The target is an AMP-binding enzyme C-terminal domain-containing protein from Mesangiospermae.

Target sequence: MQDVDVKNAATMESVPYDGQTVGEVMFRGNTVMSGYYKDLNATKESMAGGWLRTGDLAVRHPDGYIQLKDRAKDIIISGGENISSIEVESVIFSHPAVLEAAVVARPDDHWGETPCAFVKLKDGVVATEAEIISFCLERLSHYMAPKTVVFEDLPKTSTGKTQKFVLREKARAMGSLTKTANCKL

Starting binder: QPPEFLSIAEIRRILERMGLTPEEEELAAEFIILIRNNRIRFSDEESVERLFRHYLEFMRIIREANQ

In silico complex, binder last:
Amino acid sequence: MQDVDVKNAATMESVPYDGQTVGEVMFRGNTVMSGYYKDLNATKESMAGGWLRTGDLAVRHPDGYIQLKDRAKDIIISGGENISSIEVESVIFSHPAVLEAAVVARPDDHWGETPCAFVKLKDGVVATEAEIISFCLERLSHYMAPKTVVFEDLPKTSTGKTQKFVLREKARAMGSLTKTANCKL
Amino acid sequence: QPPEFLSIAEIRRILERMGLTPEEEELAAEFIILIRNNRIRFSDEESVERLFRHYLEFMRIIREANQ
Repeated sequence: MQDVDVKNAATMESVPYDGQTVGEVMFRGNTVMSGYYKDLNATKESMAGGWLRTGDLAVRHPDGYIQLKDRAKDIIISGGENISSIEVESVIFSHPAVLEAAVVARPDDHWGETPCAFVKLKDGVVATEAEIISFCLERLSHYMAPKTVVFEDLPKTSTGKTQKFVLREKARAMGSLTKTANCKL
Repeated sequence: QPPEFLSIAEIRRILERMGLTPEEEELAAEFIILIRNNRIRFSDEESVERLFRHYLEFMRIIREANQ
């Protein structure tokens, strides 16, 4: 039987079942090592410990399922770092004041993109942008924390799914958080 | 908000649209079993196609080594 795991590629350790920690999907078959005779040296790094690295990113959820990430929709590239928007959303959603959250990429002249969180608060509850960002800084690597938090009702499809495409367009329209000095031209 | 995932039927239809050879169609059936057994969930078509292409590469390596 072929095995599937989600691992930190640097340590080769399985990611925790927390729905937040992003890892790489890897395949392993009982015969994979016997199958490498054709090209052992060329694939040695990608086959570390008998695991074939796919380059696909995923999280493991507490109830056991593996969720694949969509790089075009779910990955934010900030300062050369890959950020799972799903992981950031999960942390924000755990905040007591938060009813709903969606995280998208906001373009930035310095970082390329930054995480931009759209947050709906629970009725009668108040929280500030700074409070949400600080909450994230305590629970995520600092580069993953949103640099922008916008409080609003989140747009929904007829099936109740958050329309992240709409939020991506909003974030694009907001423009760069970090401005360059190009205005001197 | 819980993520919305593609159903097995939707995943199968995505694979069918990829213009697969008969051999690749057999591997698509094996892929469906693998994603069910490992409880792999997808939220969009591109992630299904990407992981499936990596599965095809993986299976090609195994099959070539066994011949």

All structures and binding outcomes here are computed, not measured.

The first mutant carries p.Arg41Ala and p.Tyr55Met. Binder loop residue Arg41 packs on target Tyr65 and forms backbone hydrogen bonds with Ile66 and Leu68, while Tyr55, in the binder's third helix, rests on target Phe27. Does this mutant bind less well than the reference, the best design so far?

Yes, less well, by prediction. No reliable pose emerges. Alanine can still make backbone bonds, so lost side-chain packing at either position is a likelier cause.

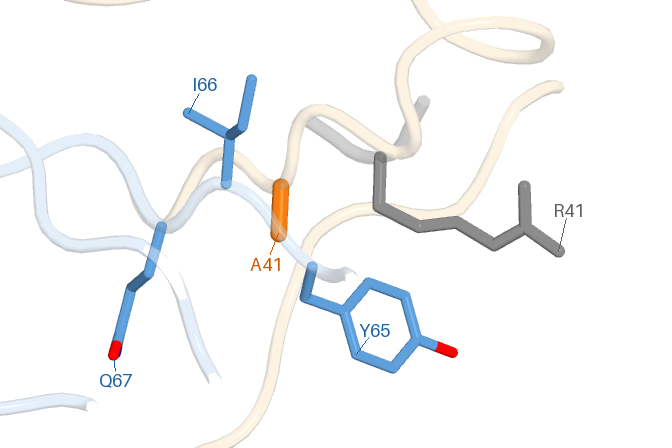
The p.Arg41Ala site beside target Tyr65, Ile66 and Gln67, with the old side chain gray, the new one orange and target residues blue. In every panel, a dashed line is a polar contact in that particular model; the description keeps to bonds found in a majority of the models.

Binder loop residue Asp44 lies near the like-charged target Asp70, and Phe58, in the third helix, covers target Gln2, Phe27, Arg28, Gly29 and Leu52. Would you expect p.Asp44His with p.Phe58Leu to help the binder engage?

No, predicted engagement seems unaffected. The pose shifts: His44 meets target Ile86, Leu58 keeps Gln2, Phe27 and Leu52, and binder Glu49 pairs with target Lys161. Binder Leu51 and His54 lose target Asp56. Gains and losses may cancel, and the reference stays.

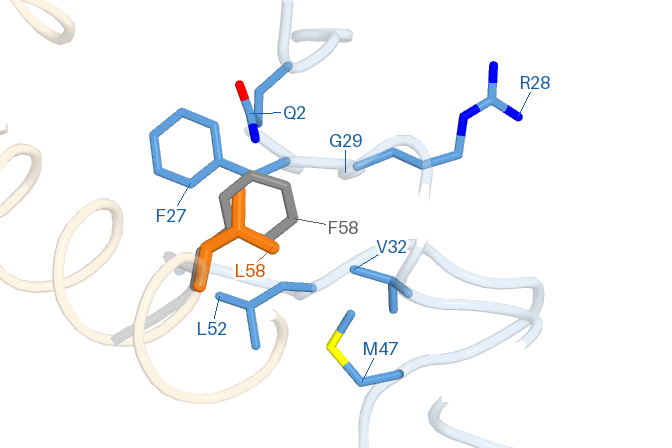
The p.Phe58Leu site near target Gln2, Phe27 and Leu52, with the old binder laid onto the new pose.

The next mutant combines p.Glu4Ser, p.Phe58Gln and p.Glu64Ala. Binder Glu4, in a loop, touches target Lys161, Phe58 covers the patch around target Phe27, and helical Glu64 has no lasting contact. What is your best estimate: is binding strengthened, weakened or preserved?

Greatly weakened, by this estimate, with no dependable pose. A polar amide on a largely nonpolar patch makes Gln58 the main suspect, though it is not tested alone.

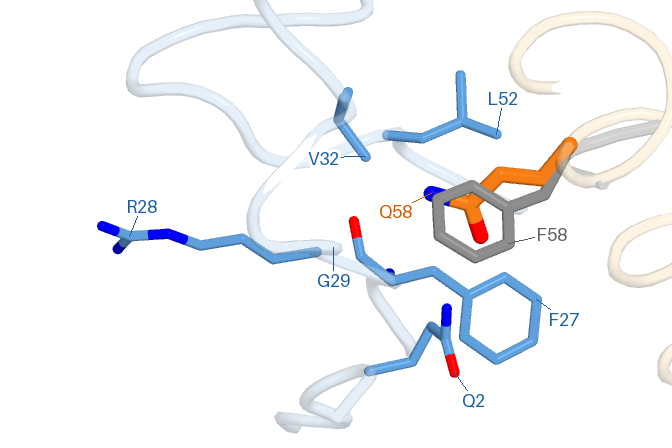
The p.Phe58Gln site near target Phe27, Gly29 and Leu52, overlaid on the reference pose.

Binder loop residues Ile40 and Phe42 both lean on target Leu68, with Ile40 also reaching Val4 and Ile66. In the third helix, Leu51 meets target Phe27, Thr54 and Asp56. True or false: a mutant with p.Ile40Tyr, p.Phe42Trp and p.Leu51Ser binds less tightly than the reference.

True, it is predicted to bind far less tightly, and its placement is uncertain. Larger rings may crowd the loop, while serine gives up leucine's hydrophobic surface.

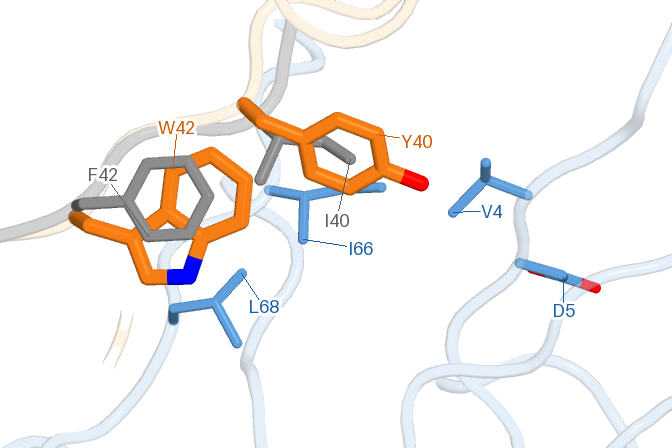
The p.Ile40Tyr and p.Phe42Trp sites near target Val4, Ile66 and Leu68, overlaid on the reference pose.

Now take p.Glu4Tyr with p.Arg39Leu. Binder Glu4 touches target Lys161. Loop residue Arg39 hydrogen-bonds to the backbone of target Asp63, packs on Tyr65 and pairs backbone to backbone with Ile66. If built, would this mutant beat the reference?

Probably not; they come out about even in the prediction. Tyr4 makes no stable contact. Leu39 loses Asp63 but keeps Tyr65 and the Ile66 bond, and adds Gly64. Both original charges look dispensable, and the reference stands.

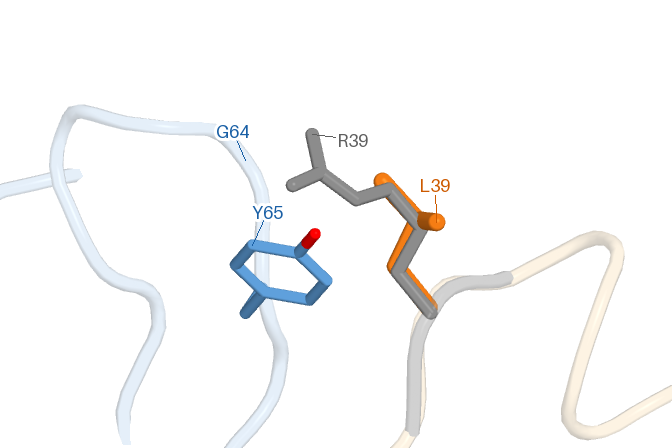
The p.Arg39Leu site beside target Gly64 and Tyr65, with the old binder laid onto the new pose.

Binder Leu51 and Tyr55, a helical turn apart, share target Phe27, and Leu51 also touches Thr54 and Asp56. Does a mutant with p.Leu51Ala and p.Tyr55Phe bind less well than the reference?

Yes, far less well in the model, which finds no convincing pose. Phenylalanine keeps the ring at 55, so suspicion falls on the truncated Leu51, echoing the mutant with serine there.

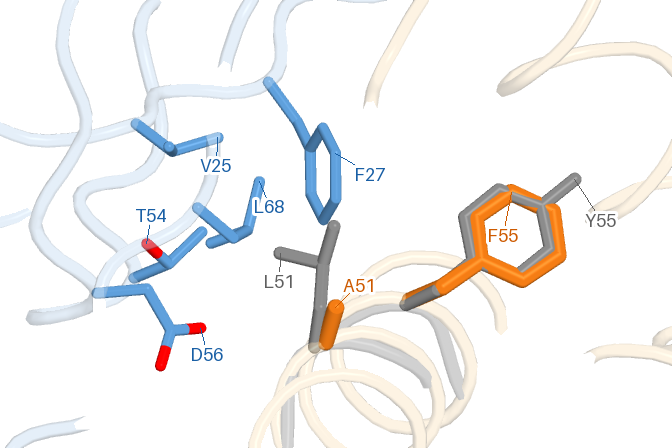
The p.Leu51Ala and p.Tyr55Phe sites near target Phe27, Thr54 and Asp56, overlaid on the reference pose.

Binder Arg39 contacts target Asp63, Tyr65 and Ile66; Ile40 packs on target Val4, Ile66 and Leu68; and helical Glu46 sits near the like charge of target Asp70. Would you expect p.Arg39Tyr, p.Ile40Val and p.Glu46Ala to help?

No, they are predicted to hinder engagement. Tyr39 loses Asp63, Val40 reaches only Ile66, and Ala46 makes no regular contact. Binder Leu34 gains target Gln2 and Phe27, but the smaller valine probably leaves its hydrophobic site underfilled.

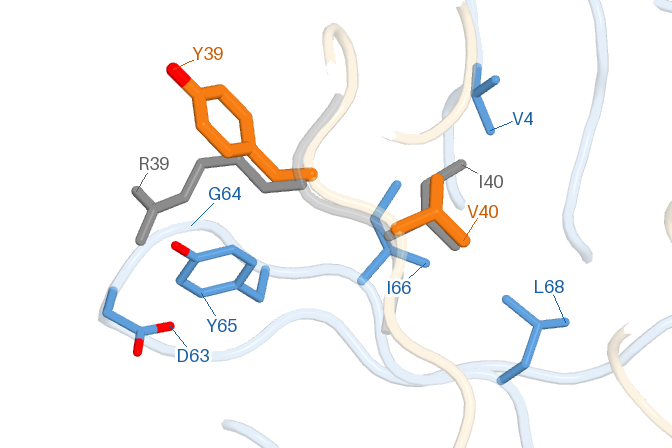
The p.Arg39Tyr and p.Ile40Val sites near target Val4, Tyr65, Ile66 and Leu68.

Consider p.Glu4Lys with p.Phe58Trp, replacing the binder residues that touch target Lys161 and the patch around target Phe27, respectively. Would you estimate that they strengthen, weaken or preserve binding?

They weaken it, by this estimate. Lys4 holds no contact, and Trp58 keeps most of the patch but loses Gln2. The pose moves, parting binder Leu51 from target Asp56. The larger ring may displace the helix, although the charge reversal could also contribute.

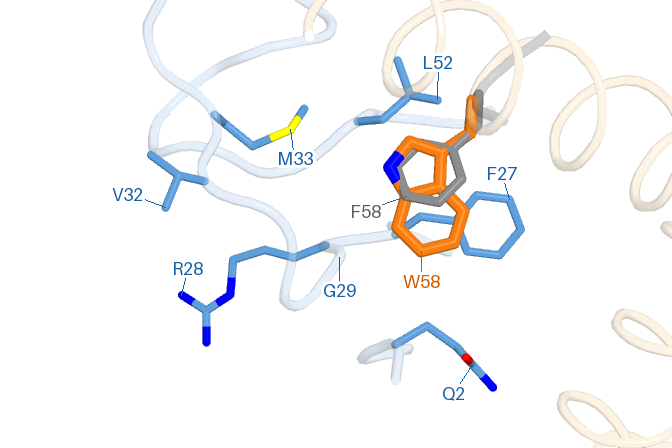
The p.Phe58Trp site near target Gln2, Phe27, Arg28, Gly29 and Leu52.

Binder Ile40 and Phe42 pack on the target surface around Leu68, while Ser47, in the third helix, grazes target Lys69. True or false: a mutant with p.Ile40Met, p.Phe42Tyr and p.Ser47Thr binds less tightly than the reference.

True, and the predicted loss is large, with no trustworthy pose. Each edit looks mild, but the loop may fit too closely to accept a differently shaped chain or an added hydroxyl.

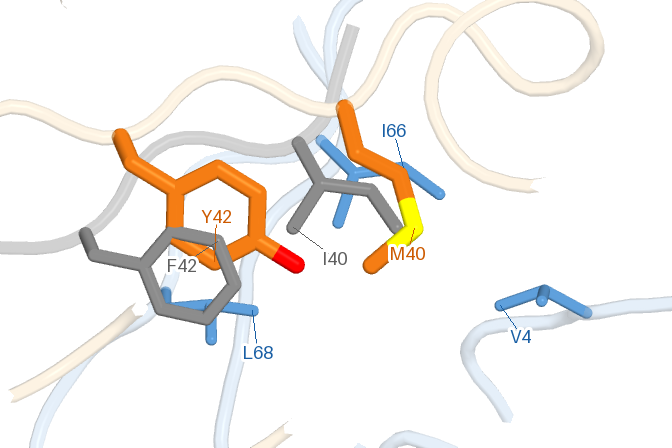
The p.Ile40Met and p.Phe42Tyr sites near target Val4, Ile66 and Leu68.

The following mutant has p.Gln1Leu and p.Phe42Asp. Binder Gln1 has no regular partner, and Phe42 rests on target Leu68. Assuming it were built, would it beat the reference?

Probably not; it is expected to fall short. Leu1 stays free and Asp42 still touches Leu68. The binder shifts, bringing its Leu34 to target Gln2 and its Ile61 to target Leu52. A carboxylate is probably a poor substitute for a ring against leucine.

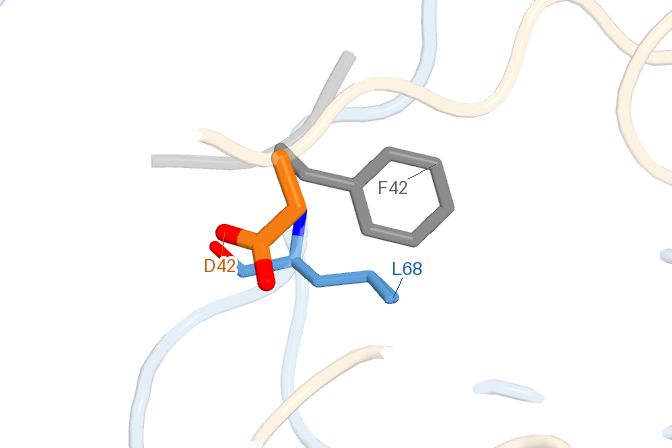
The p.Phe42Asp site beside target Leu68.

Next come p.Gln1Trp, at the binder's free end, and p.Arg39Ile, where arginine contacts target Asp63, Tyr65 and Ile66. Does this mutant bind less well than the reference?

No, about as well, by prediction, so the reference is unchanged. Trp1 finds no partner. Ile39 gives up Asp63 but retains Tyr65 packing and the Ile66 backbone bond, which again appear to be this position's main contributions.

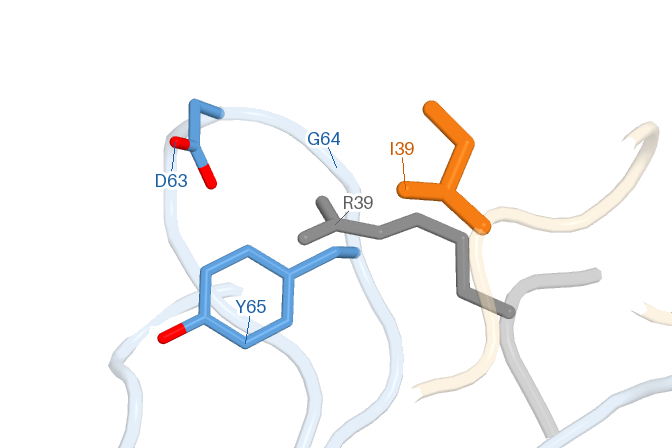
The p.Arg39Ile site beside target Asp63, Gly64 and Tyr65.

Binder Arg41 lies on target Tyr65 and bonds through its backbone to Ile66 and Leu68. Ala65, late in the binder's third helix, brushes target Tyr36. Would you expect p.Arg41Lys with p.Ala65Gly to help?

Yes, they should help, according to the prediction, and this mutant becomes the reference. Lys41 keeps the same contacts, its long aliphatic stem suiting a tyrosine ring, while Gly65 has no consistent partner. The contacts do not explain the gain.

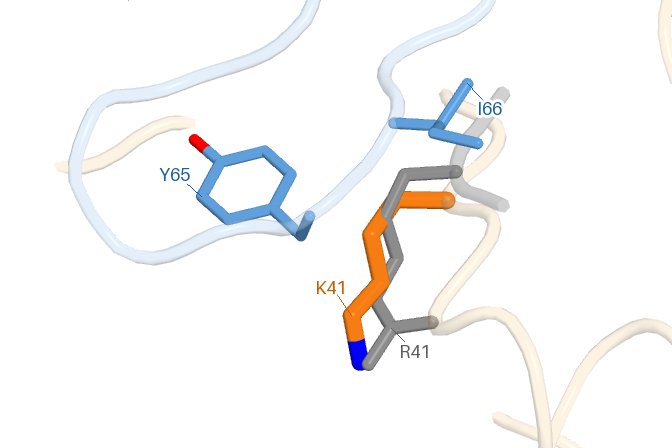
The p.Arg41Lys site beside target Tyr65 and Ile66.

Binder Asn38, in the second helix, touches target Val4; Lys41 lies along target Tyr65, Ile66 and Leu68; and Phe58 covers the target's Phe27 patch. What is your estimate for p.Asn38Leu, p.Lys41Leu and p.Phe58Asn together: stronger, weaker or preserved binding?

Much weaker, by this estimate, and no pose is credible. As with glutamine, an amide at 58 probably suits the patch poorly, though the other edits may share responsibility.

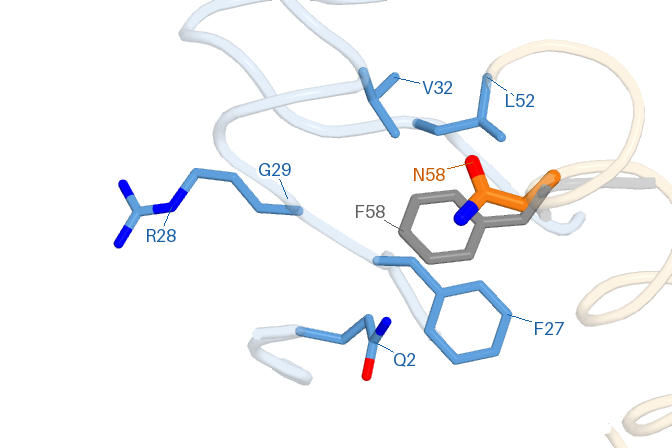
The p.Phe58Asn site near target Phe27, Gly29 and Leu52, overlaid on the reference pose.

In the binder's third helix, Arg50 forms a salt bridge with target Asp56, though it also lies near target Arg71. Binder His54 hydrogen-bonds to target Asp56 and the backbone of Thr54. True or false: p.Arg50Glu with p.His54Leu gives looser binding than the reference.

True, far looser in the prediction, with no well-defined pose. Glutamate would confront Asp56 with a like charge, and leucine's side chain cannot hydrogen-bond, so this polar anchor is probably lost.

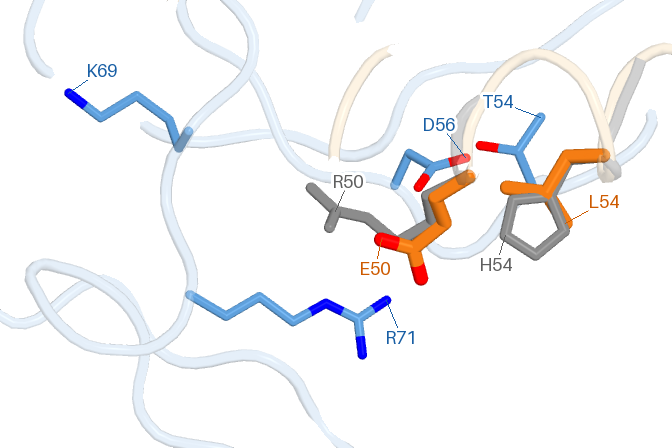
The p.Arg50Glu and p.His54Leu sites near target Thr54, Asp56 and Arg71, overlaid on the reference pose.

Binder Leu34, in the second helix, packs on target Val4, Phe42 on target Leu68, and Phe58 on the target's Phe27 patch. If a mutant with p.Leu34Val, p.Phe42Met and p.Phe58His were built, would it beat the reference?

Probably not; the model has it falling short. Val34 trades Val4 for Gln2, Met42 keeps Leu68, and His58 hydrogen-bonds to Gln2 but loses Gly29. Binder Leu51 gains target Leu68, while binder Met59 loses target Gln2. The new bond may not repay the reduced hydrophobic bulk.

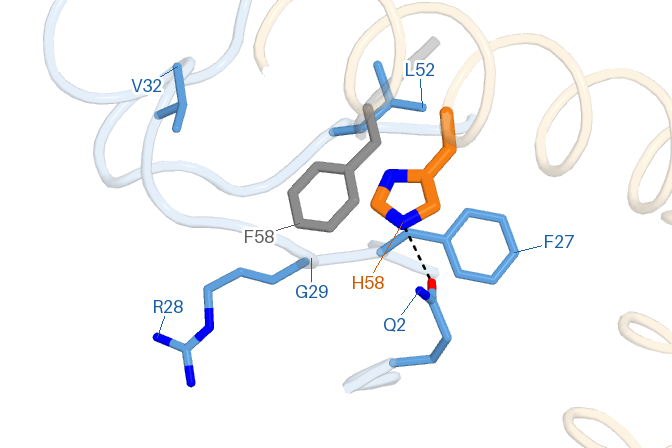
The p.Phe58His site near target Gln2, Phe27, Arg28 and Leu52.

Another mutant brings together p.Thr21Asn, p.Asn38Phe and p.Ser43Glu. Binder loop residue Thr21 has no steady partner, Asn38 touches target Val4, and loop residue Ser43 just skims target Gln67. Does it bind less well than the reference?

No, it is predicted to bind better, and it becomes the reference. Asn21 remains free, Phe38 spreads over target Asp3 and Val4, and Glu43 hydrogen-bonds to target Gln67 and forms a salt bridge with Lys161. Broader packing, charge pairing or both could account for the gain.

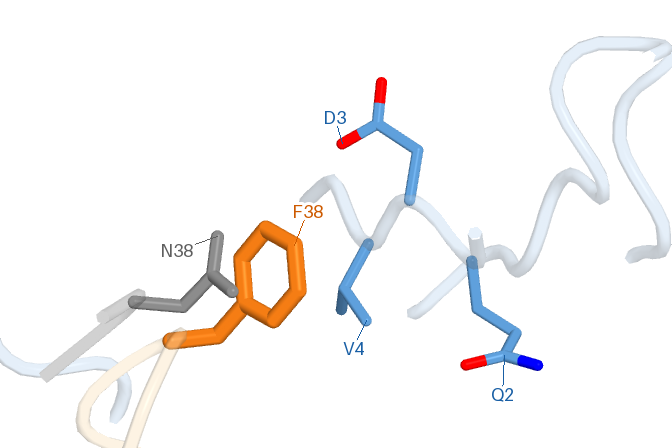
The p.Asn38Phe site beside target Gln2, Asp3 and Val4.

In the binder's third helix, Glu46 sits near the like-charged target Asp70, and Ser47 only lightly contacts target Leu68 and Lys69. Would you expect p.Glu46Lys with p.Ser47Leu to help?

Yes, the prediction says they should, and both are kept. Lys46 makes no lasting contact, while Leu47 packs on target Leu68, Lys69 and Asp70. Binder Arg39 gains a salt bridge with target Asp63, and binder Arg50 loses a hydrogen bond to target Lys69's backbone. Relieved repulsion and fuller packing are both plausible causes.

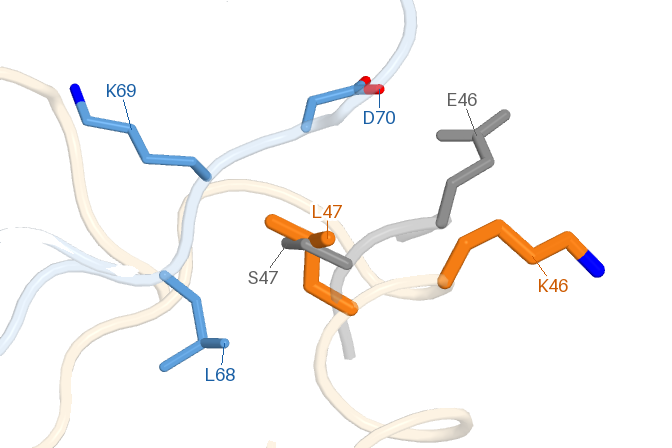
The p.Glu46Lys and p.Ser47Leu sites near target Leu68, Lys69 and Asp70.

This mutant is the best overall, with a confidently modelled interface and far better predicted binding than the start. It carries p.Thr21Asn, p.Asn38Phe, p.Arg41Lys, p.Ser43Glu, p.Glu46Lys, p.Ser47Leu and p.Ala65Gly.

Final binder: QPPEFLSIAEIRRILERMGLNPEEEELAAEFIILIRNFRIKFEDEKLVERLFRHYLEFMRIIREGNQ

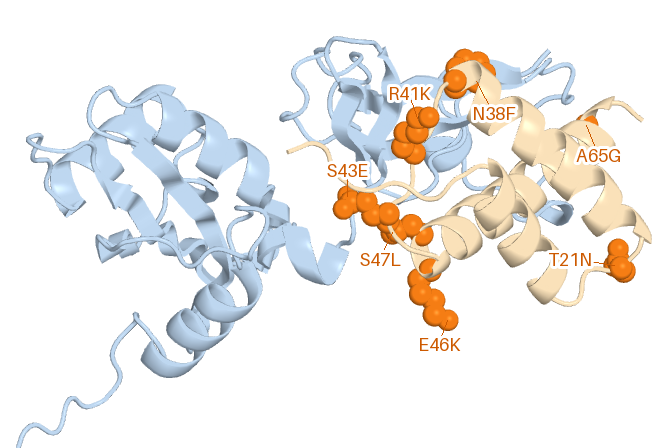
The final complex, with the target pale blue, the binder pale orange and side chains that differ from the start as orange spheres.

The predictions favor a binder loop that pairs its backbone with target Ile66 and Leu68 through positions 39 and 41. Binder position 39 accepts arginine, leucine or isoleucine against target Tyr65, and the best design has lysine at 41. Binder Ile40 and Phe42 are best retained, since every mutant altering either is predicted to bind worse.

In the binder's third helix, the predictions favor Leu51, Tyr55 and Phe58 around target Phe27, with Arg50 and His54 facing target Asp56. Leucine appears tolerable at 58, but mutants with tryptophan or polar residues there, small residues at 51, or glutamate at 50 with leucine at 54 all fare worse.

The modelled gains accompany edits around this core: binder Phe38 over target Val4, Glu43 beside target Gln67, Leu47 against target Leu68, and no acid at binder position 46 near target Asp70. These edits arrive in groups, so the predictions favor the combinations without crediting any one alone.